# Fitting a helical minibinder to a Synechococcus protein

The starting design was an 87-residue minibinder that laid two helices against its target, a formylmethanofuran dehydrogenase subunit E domain-containing protein from an unclassified Synechococcus.

Target: MRKRWVLKPQQLPLLWMAIQLAVGIPALAHPSSSANPPAALEAATQRVTEIHGGAGPWAVVGYRMGMRALKELGLASPLPPTSPSRFVVEVIHESPLQIPFACIVDGLHAATGASLGKLNLKLVEVDSLDKMRSVVIHRETGKRVEFQVLPGFIAKYRELPPERLMAAGQEVLQMADEALFRLTIRP

Starting design: SEKEKLIDRLFDELERAYNNALRKRNAYMRAVQDLVDLDEEGGNDEDYRKRFKKLYAAVMEAYKIAERARKALAAVIVELLRVLASD

Co-folded model of the target and the binder:
Amino acid sequence: MRKRWVLKPQQLPLLWMAIQLAVGIPALAHPSSSANPPAALEAATQRVTEIHGGAGPWAVVGYRMGMRALKELGLASPLPPTSPSRFVVEVIHESPLQIPFACIVDGLHAATGASLGKLNLKLVEVDSLDKMRSVVIHRETGKRVEFQVLPGFIAKYRELPPERLMAAGQEVLQMADEALFRLTIRP
Amino acid sequence: SEKEKLIDRLFDELERAYNNALRKRNAYMRAVQDLVDLDEEGGNDEDYRKRFKKLYAAVMEAYKIAERARKALAAVIVELLRVLASD
């Protein structure tokens, strides 16, 4: 018979809290709530909805790009809405000026706090999807992260009826980065 | 047993790594708040820009320190789980 491990009463809560901190998920405020993925998904959905009006897959993938770029640039991810780092990032989304492709820029706004009024968010027209890319730049260091949405993502989410957008957005929030986009980091 | 002693030592290490990572995350959050406070004061003269750059550099350094601590914590977790899963 294999020996079973008996953890001391304090060990399991410590391990749980340590895992939460190690994965970077914010602690929940209420003791009866656990720090878990559903609360983080709700927070992300709320942030995107506040900017875009709905958390569809294209705005959500922009949010995911922004989150990843902030990590690569050494910043909090996502940025708190009041973070002064919202002034040191520059965001450029290059796309056909068509729905849903342009929606990516609102997700980038939601993650980074870059905005038209701060003059650090730009939407720039390109003439085809193969030229579509998103760029997040750290203004002080010059470091930049460039993203291209994967062809598989475009194929899957390009033509969705309106009633499917919320569910698709939630699906994208749970997908791995390598299923969503390719990135390139420049010094 | 030797394995039980190892597990106890790893949980002690886990506690230390957790507290260190939490302390570094809190220091990062304080550095961010300092920068937010400067932004709320406002300004665009040379003195303001120098202060902004200094505080921003402090945020970046605190973030790097917090990330190292988080990764060190993750390494302890992986080792502890490996030992708990072993025969």

The structures and binding effects described here are computed predictions, presumably sensible guesses but never measured.

Binder F11, L14, Y18, A21, L73 and I77 covered a largely hydrophobic stretch of the target from L7 to A22, while binder D8 formed a salt bridge with target K8. Toward the other end of the helices, binder L35 met target P84, D39 paired with target R86, and F52 and Y56 leaned on target V88.

Each variant was made from, and compared with, the working design, meaning the best one so far.

## Along the first helix

L35H ranked about level with the start. The leucine had rested on target P84, whereas the histidine met target M166 in a shifted pose. This exchange brought no evident gain, so leucine stayed.

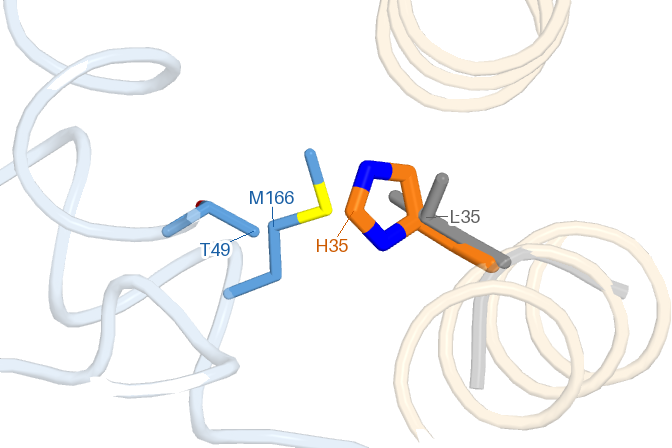
L35H near target T49 and M166, with the old binder overlaid on the new pose (old side chain gray, new orange, target residues blue). These views use one predicted model apiece and draw its polar contacts as dashes; the text follows the consensus of the predictions, so the two can differ.

A21Y was a poorer predicted binder and was dropped. Alanine had sat against target L21, and with tyrosine the binder could not be placed reliably. The ring may have been too bulky, though that is uncertain without a trustworthy pose.

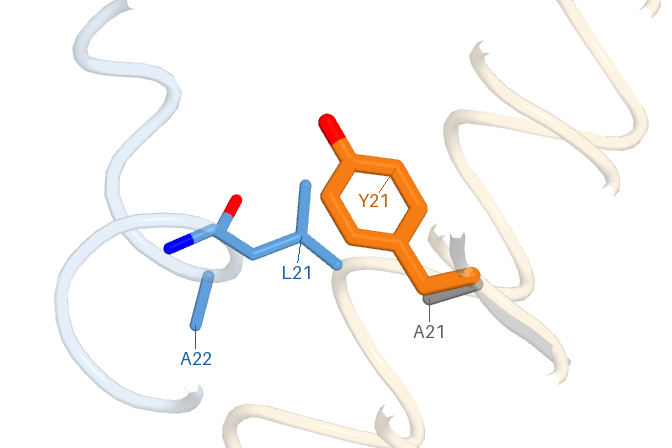
A21Y beside target L21 and A22, with the variant overlaid on the earlier pose.

## The second helix's aromatics and the helix ends

V32T, F52Y and Y56F together ranked far higher and became the working design. In the shifted pose, position 56 left target L75, V88, H138 and E140, giving up a hydrogen bond to H138, and the phenylalanine settled among target L129, D130, P151 and I154. Position 52 moved from target V88 to D130 and hydrogen-bonded to target Q148. Binder L35 now reached target P151, K53 met target D130, and D39 formed a salt bridge with target R182.

A plain ring plausibly suited the mostly nonpolar patch, and a hydroxyl its polar rim. Position 32 had no lasting contact before or after, but the three mutations came together, so none can take sole credit.

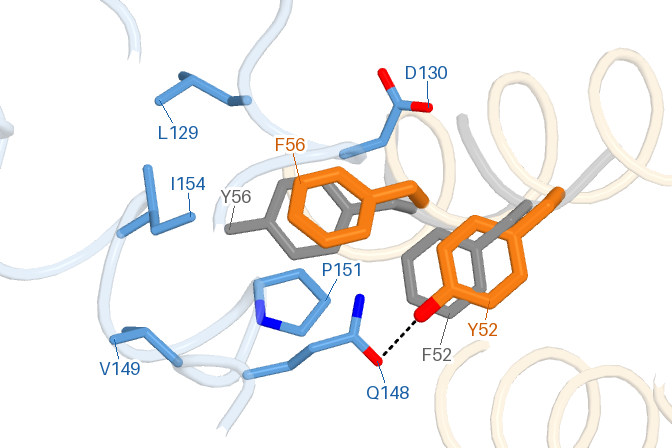
Y56F and F52Y among target L129, D130, Q148, P151 and I154, with the old binder overlaid on the new pose.

K3W with I77M left the ranking essentially unchanged and was not kept. Tryptophan lay against target W5, which lysine had only grazed, and methionine covered the same target A18 and I19 as isoleucine. Binder K64 also reached target A155, yet the extra contact gave no clear predicted benefit.

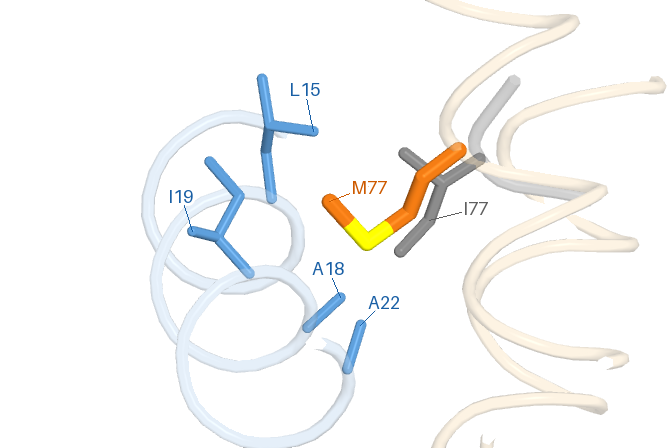
I77M beside target L15, A18, I19 and A22.

Y52F plus F56N gave a much poorer predicted binder. Both positions disengaged from the patch around target D130, the pose shifted, and binder D39, K53 and M60 lost contacts too. Removing a hydrogen-bonding hydroxyl and a hydrophobic ring together probably left too little to hold this end in place.

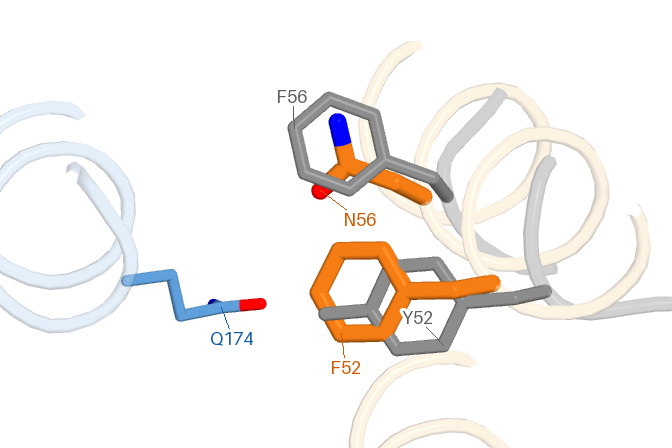
F56N and Y52F with target Q174, the old binder superimposed on the new pose.

The combination of E15N, Y63W and L80D ranked far lower. Asparagine still touched target L14, but tryptophan lost the tyrosine's hold on target A155 and K156, and aspartate lost the leucine's faint contact with target L15. The pose moved, and the salt bridge to target R182 broke. Either the larger ring or a charge near the hydrophobic stretch could have been responsible.

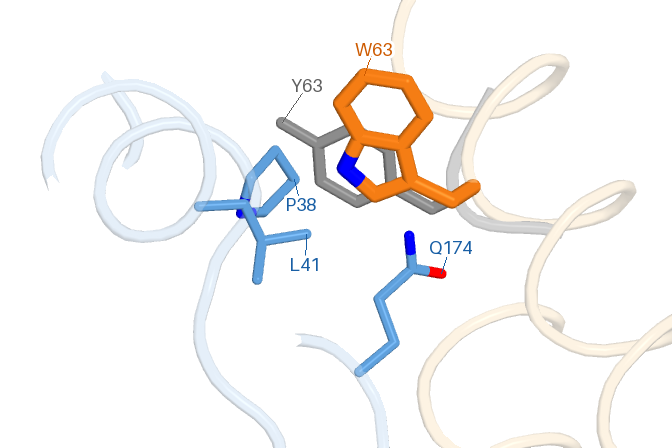
Y63W with target P38, L41 and Q174, the old binder superimposed on the new pose.

## The middle of the helices

With D39E, F56Y and M60K, the design was a much poorer predicted binder. Binder D39 had paired with target R182, while F56 and M60 had shared target P151 and I154. None of the replacements kept a stable contact in the shifted pose, and binder L35 and Y52 lost theirs too. Adding a hydroxyl and a charge over a nonpolar surface was a plausible cause, although the longer acid may have contributed.

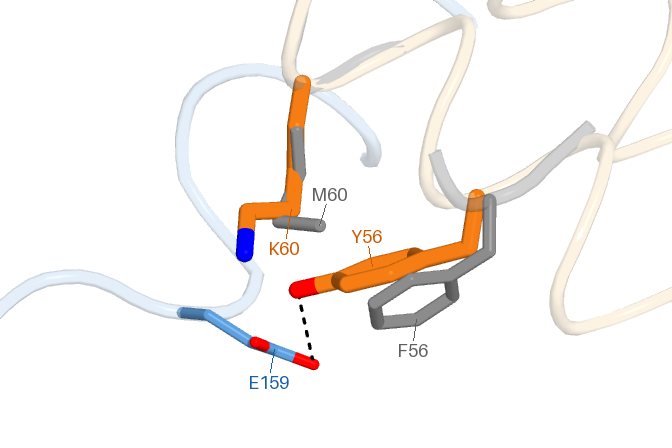
F56Y and M60K with target E159, the old binder overlaid on the new pose.

E67L alone ranked far lower. Neither side chain consistently touched the target, and the only contact lost was between binder M60 and target A155. The contacts do not explain so large a drop.

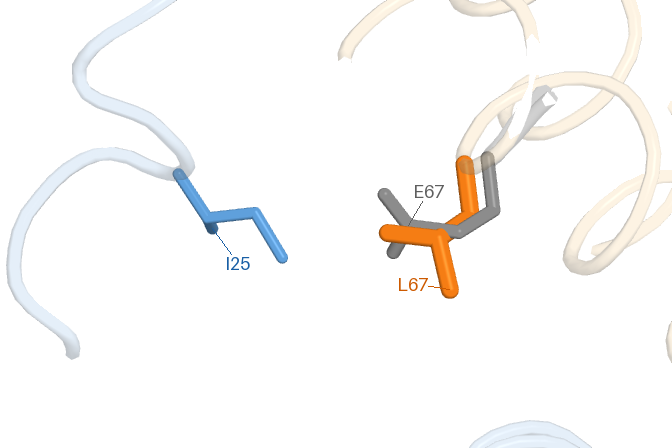
E67L shown with target I25.

M60E also made a much poorer predicted binder. Methionine had covered target P151, I154 and A155, whereas glutamate formed a salt bridge with target R158. Binder Y63 gained contacts with target R158 and E159, but binder Y52, K53 and F56 each lost an interaction. The new polar contacts apparently could not replace the hydrophobic fit.

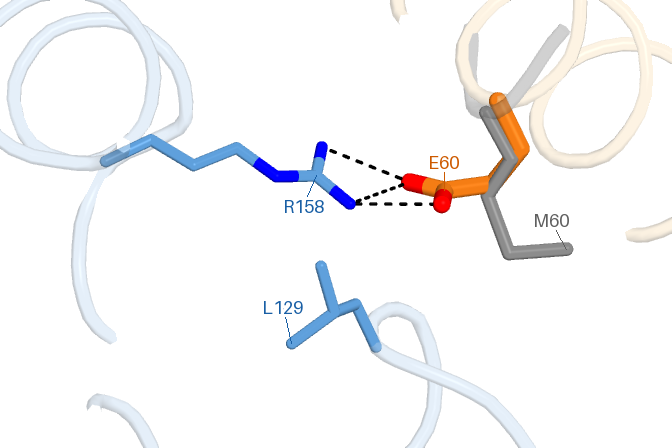
M60E near target L129 and R158, with the old binder overlaid on the new pose.

Pairing M29R with T32V ranked lower, so the working design still carried just V32T, F52Y and Y56F. Arginine brushed target A27 where methionine had made no regular contact, position 32 stayed off the target, and binder F56 lost target L129. The effect may have been indirect and cannot be assigned to either mutation.

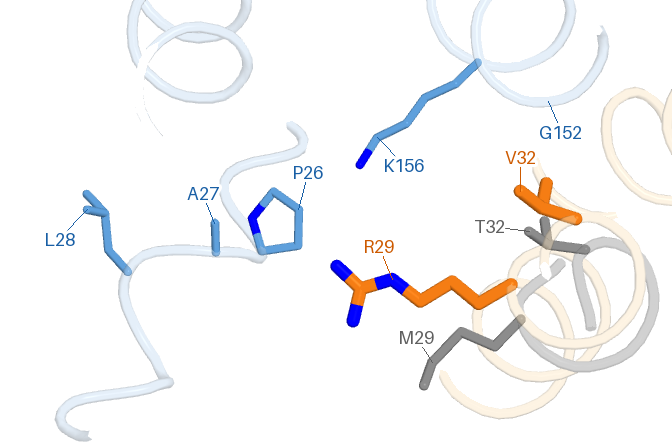
M29R and T32V with target P26, A27, L28, G152 and K156.

## Around the two hydrophobic patches

D39M with R70Y was a better predicted binder and became the working design. At binder position 39, the salt bridge to target R182 gave way to methionine lying along target Q148 and R182. At position 70, arginine had touched target A22 and hydrogen-bonded to its backbone, while tyrosine leaned on target L21 instead. Binder F11 and L22 gained contacts, and binder A21, R25 and L73 each lost one. This comparison alone could not show which mutation helped.

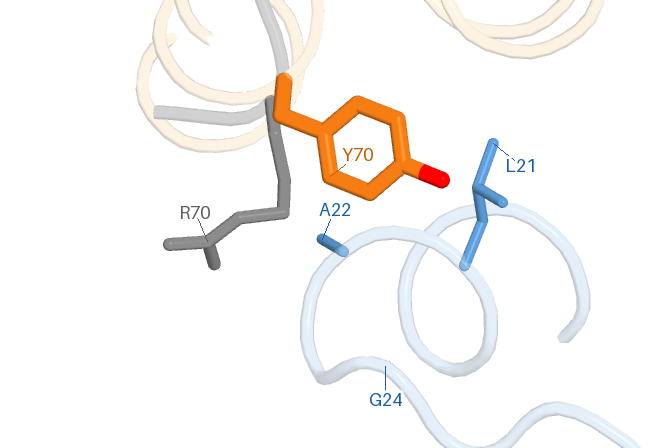
R70Y beside target L21, A22 and G24.

V59D ranked far below that design. Aspartate still touched target P151, as valine had, while binder Y63 gained target G152 and binder M60 lost target A155. The likely cost was stripping water from a carboxylate against a proline ring that offered no hydrogen bond in return.

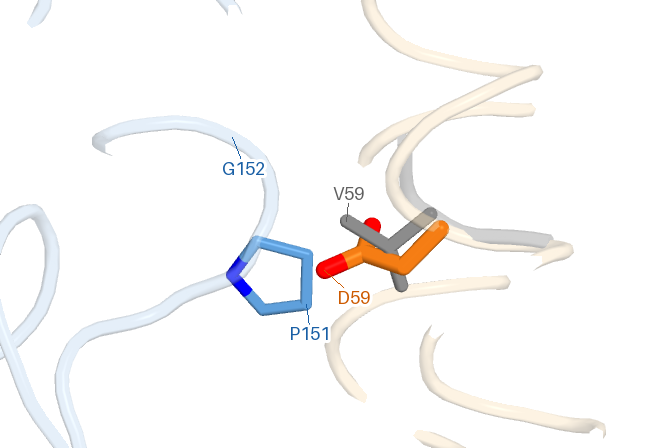
V59D beside target P151 and G152.

K53H made little difference to the ranking, and lysine was retained. Both side chains rested against target D130, with histidine adding a hydrogen bond. Such a bond may be worth little where water can satisfy the same groups.

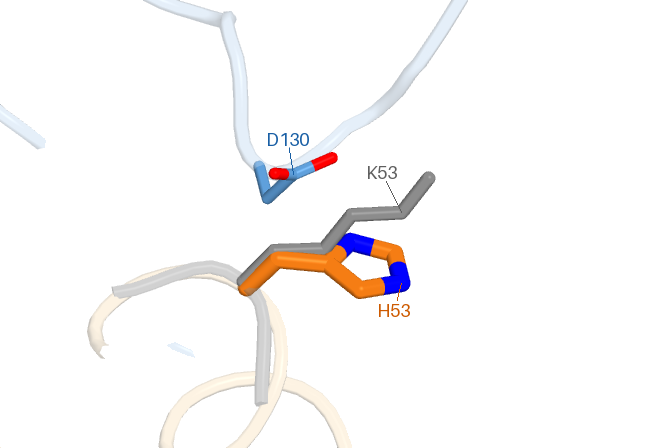
K53H beside target D130.

The reversion Y70R ranked higher and was carried forward. The tyrosine's contact with target L21 was exchanged for arginine's contact and backbone hydrogen bond with target A22. Binder A21 and L73 recovered target L21 and A18 respectively, while binder L22 let go of target L21. Arginine probably suited this spot because it could reach a backbone carbonyl at the end of the target helix.

The working design now differed from the V32T, F52Y, Y56F variant only by D39M. The earlier paired gain therefore traced to the methionine, and had come despite R70Y. Its flexible, nonpolar chain may have fitted the aliphatic parts of target Q148 and R182.

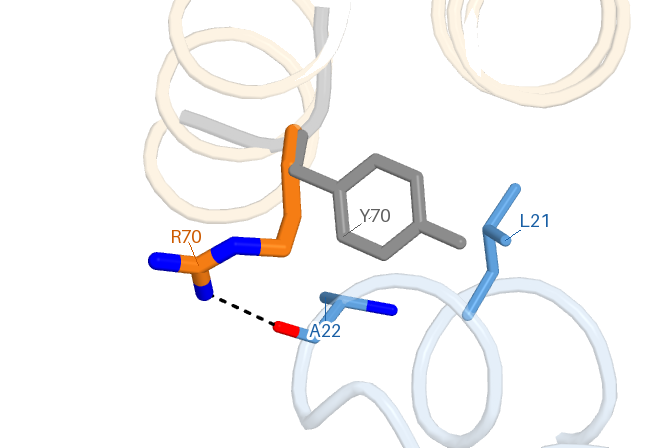
Y70R beside target L21 and A22.

F56N combined with Y63W was a far poorer predicted binder. Position 56 left the patch around target P151, and position 63 left target A155 and K156. As the pose shifted, binder Y28, L35 and M39 lost contacts as well. Both mutations had appeared in other much lower-ranking variants, but neither was tested alone.

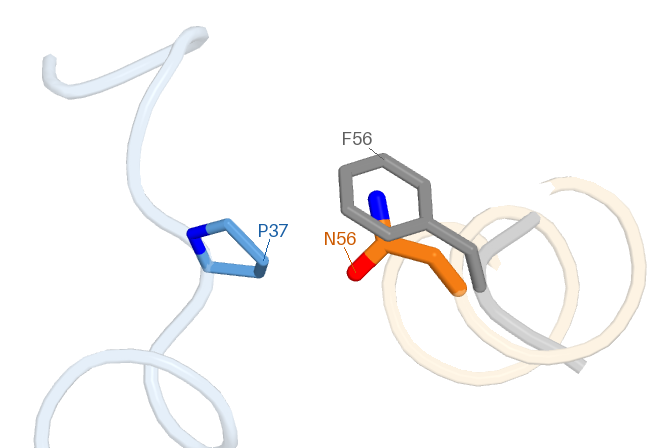
F56N with target P37, the old binder superimposed on the new pose.

On its own, F56W ranked far lower. Tryptophan kept the phenylalanine's contacts with target L129, D130 and P151 but missed target I154, which binder M60 also lost. The larger ring probably could not seat as closely, suggesting that shape mattered here as well as hydrophobicity.

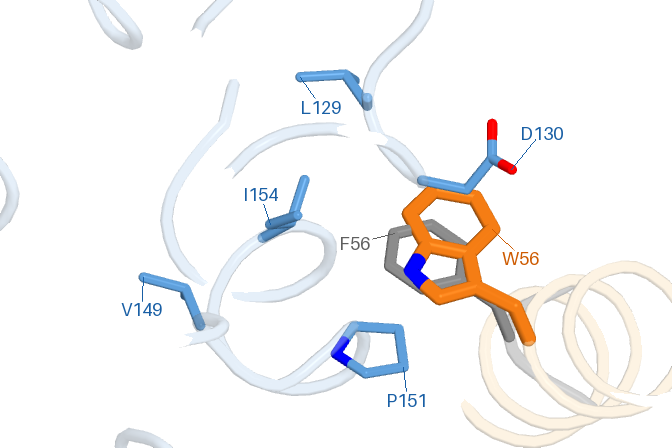
F56W among target L129, D130, V149, P151 and I154.

## The whole interface

The best design carried V32T, D39M, F52Y and Y56F. It ranked far higher than the start, and its interface was predicted with confidence.

Final design: SEKEKLIDRLFDELERAYNNALRKRNAYMRATQDLVDLMEEGGNDEDYRKRYKKLFAAVMEAYKIAERARKALAAVIVELLRVLASD

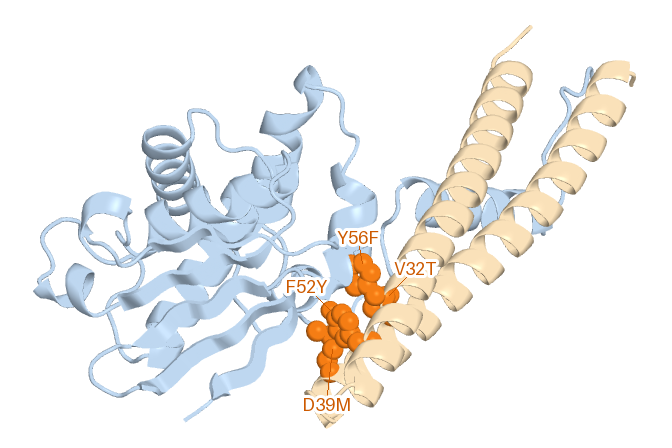
The final complex, with the target pale blue, the binder pale orange and the side chains changed from the start as orange spheres.

The predictions favored a binder that covered two largely hydrophobic patches. On the first, target L7 to A22, they favored a small residue at binder position 21 and arginine at 70 to reach the backbone. Binder F11, L14, Y18, L73 and I77 supplied the nonpolar surface and binder D8 a salt bridge, though of these only I77 was varied.

On the second, around target L129, P151, I154 and A155, they favored phenylalanine at binder position 56, supported by nonpolar V59 and M60. At its rim, the preferred design had binder Y52 hydrogen-bonding to target Q148, Y63 against target A155 and K156, and methionine rather than aspartate at binder position 39.

The changes to avoid on the binder were charges at 59 or 60, a larger or more polar residue at 56, a bulky ring at 21, leucine at 67 and, less certainly, tryptophan at 63. An added salt bridge or hydrogen bond did not by itself improve predicted binding, least of all when it displaced a good nonpolar fit.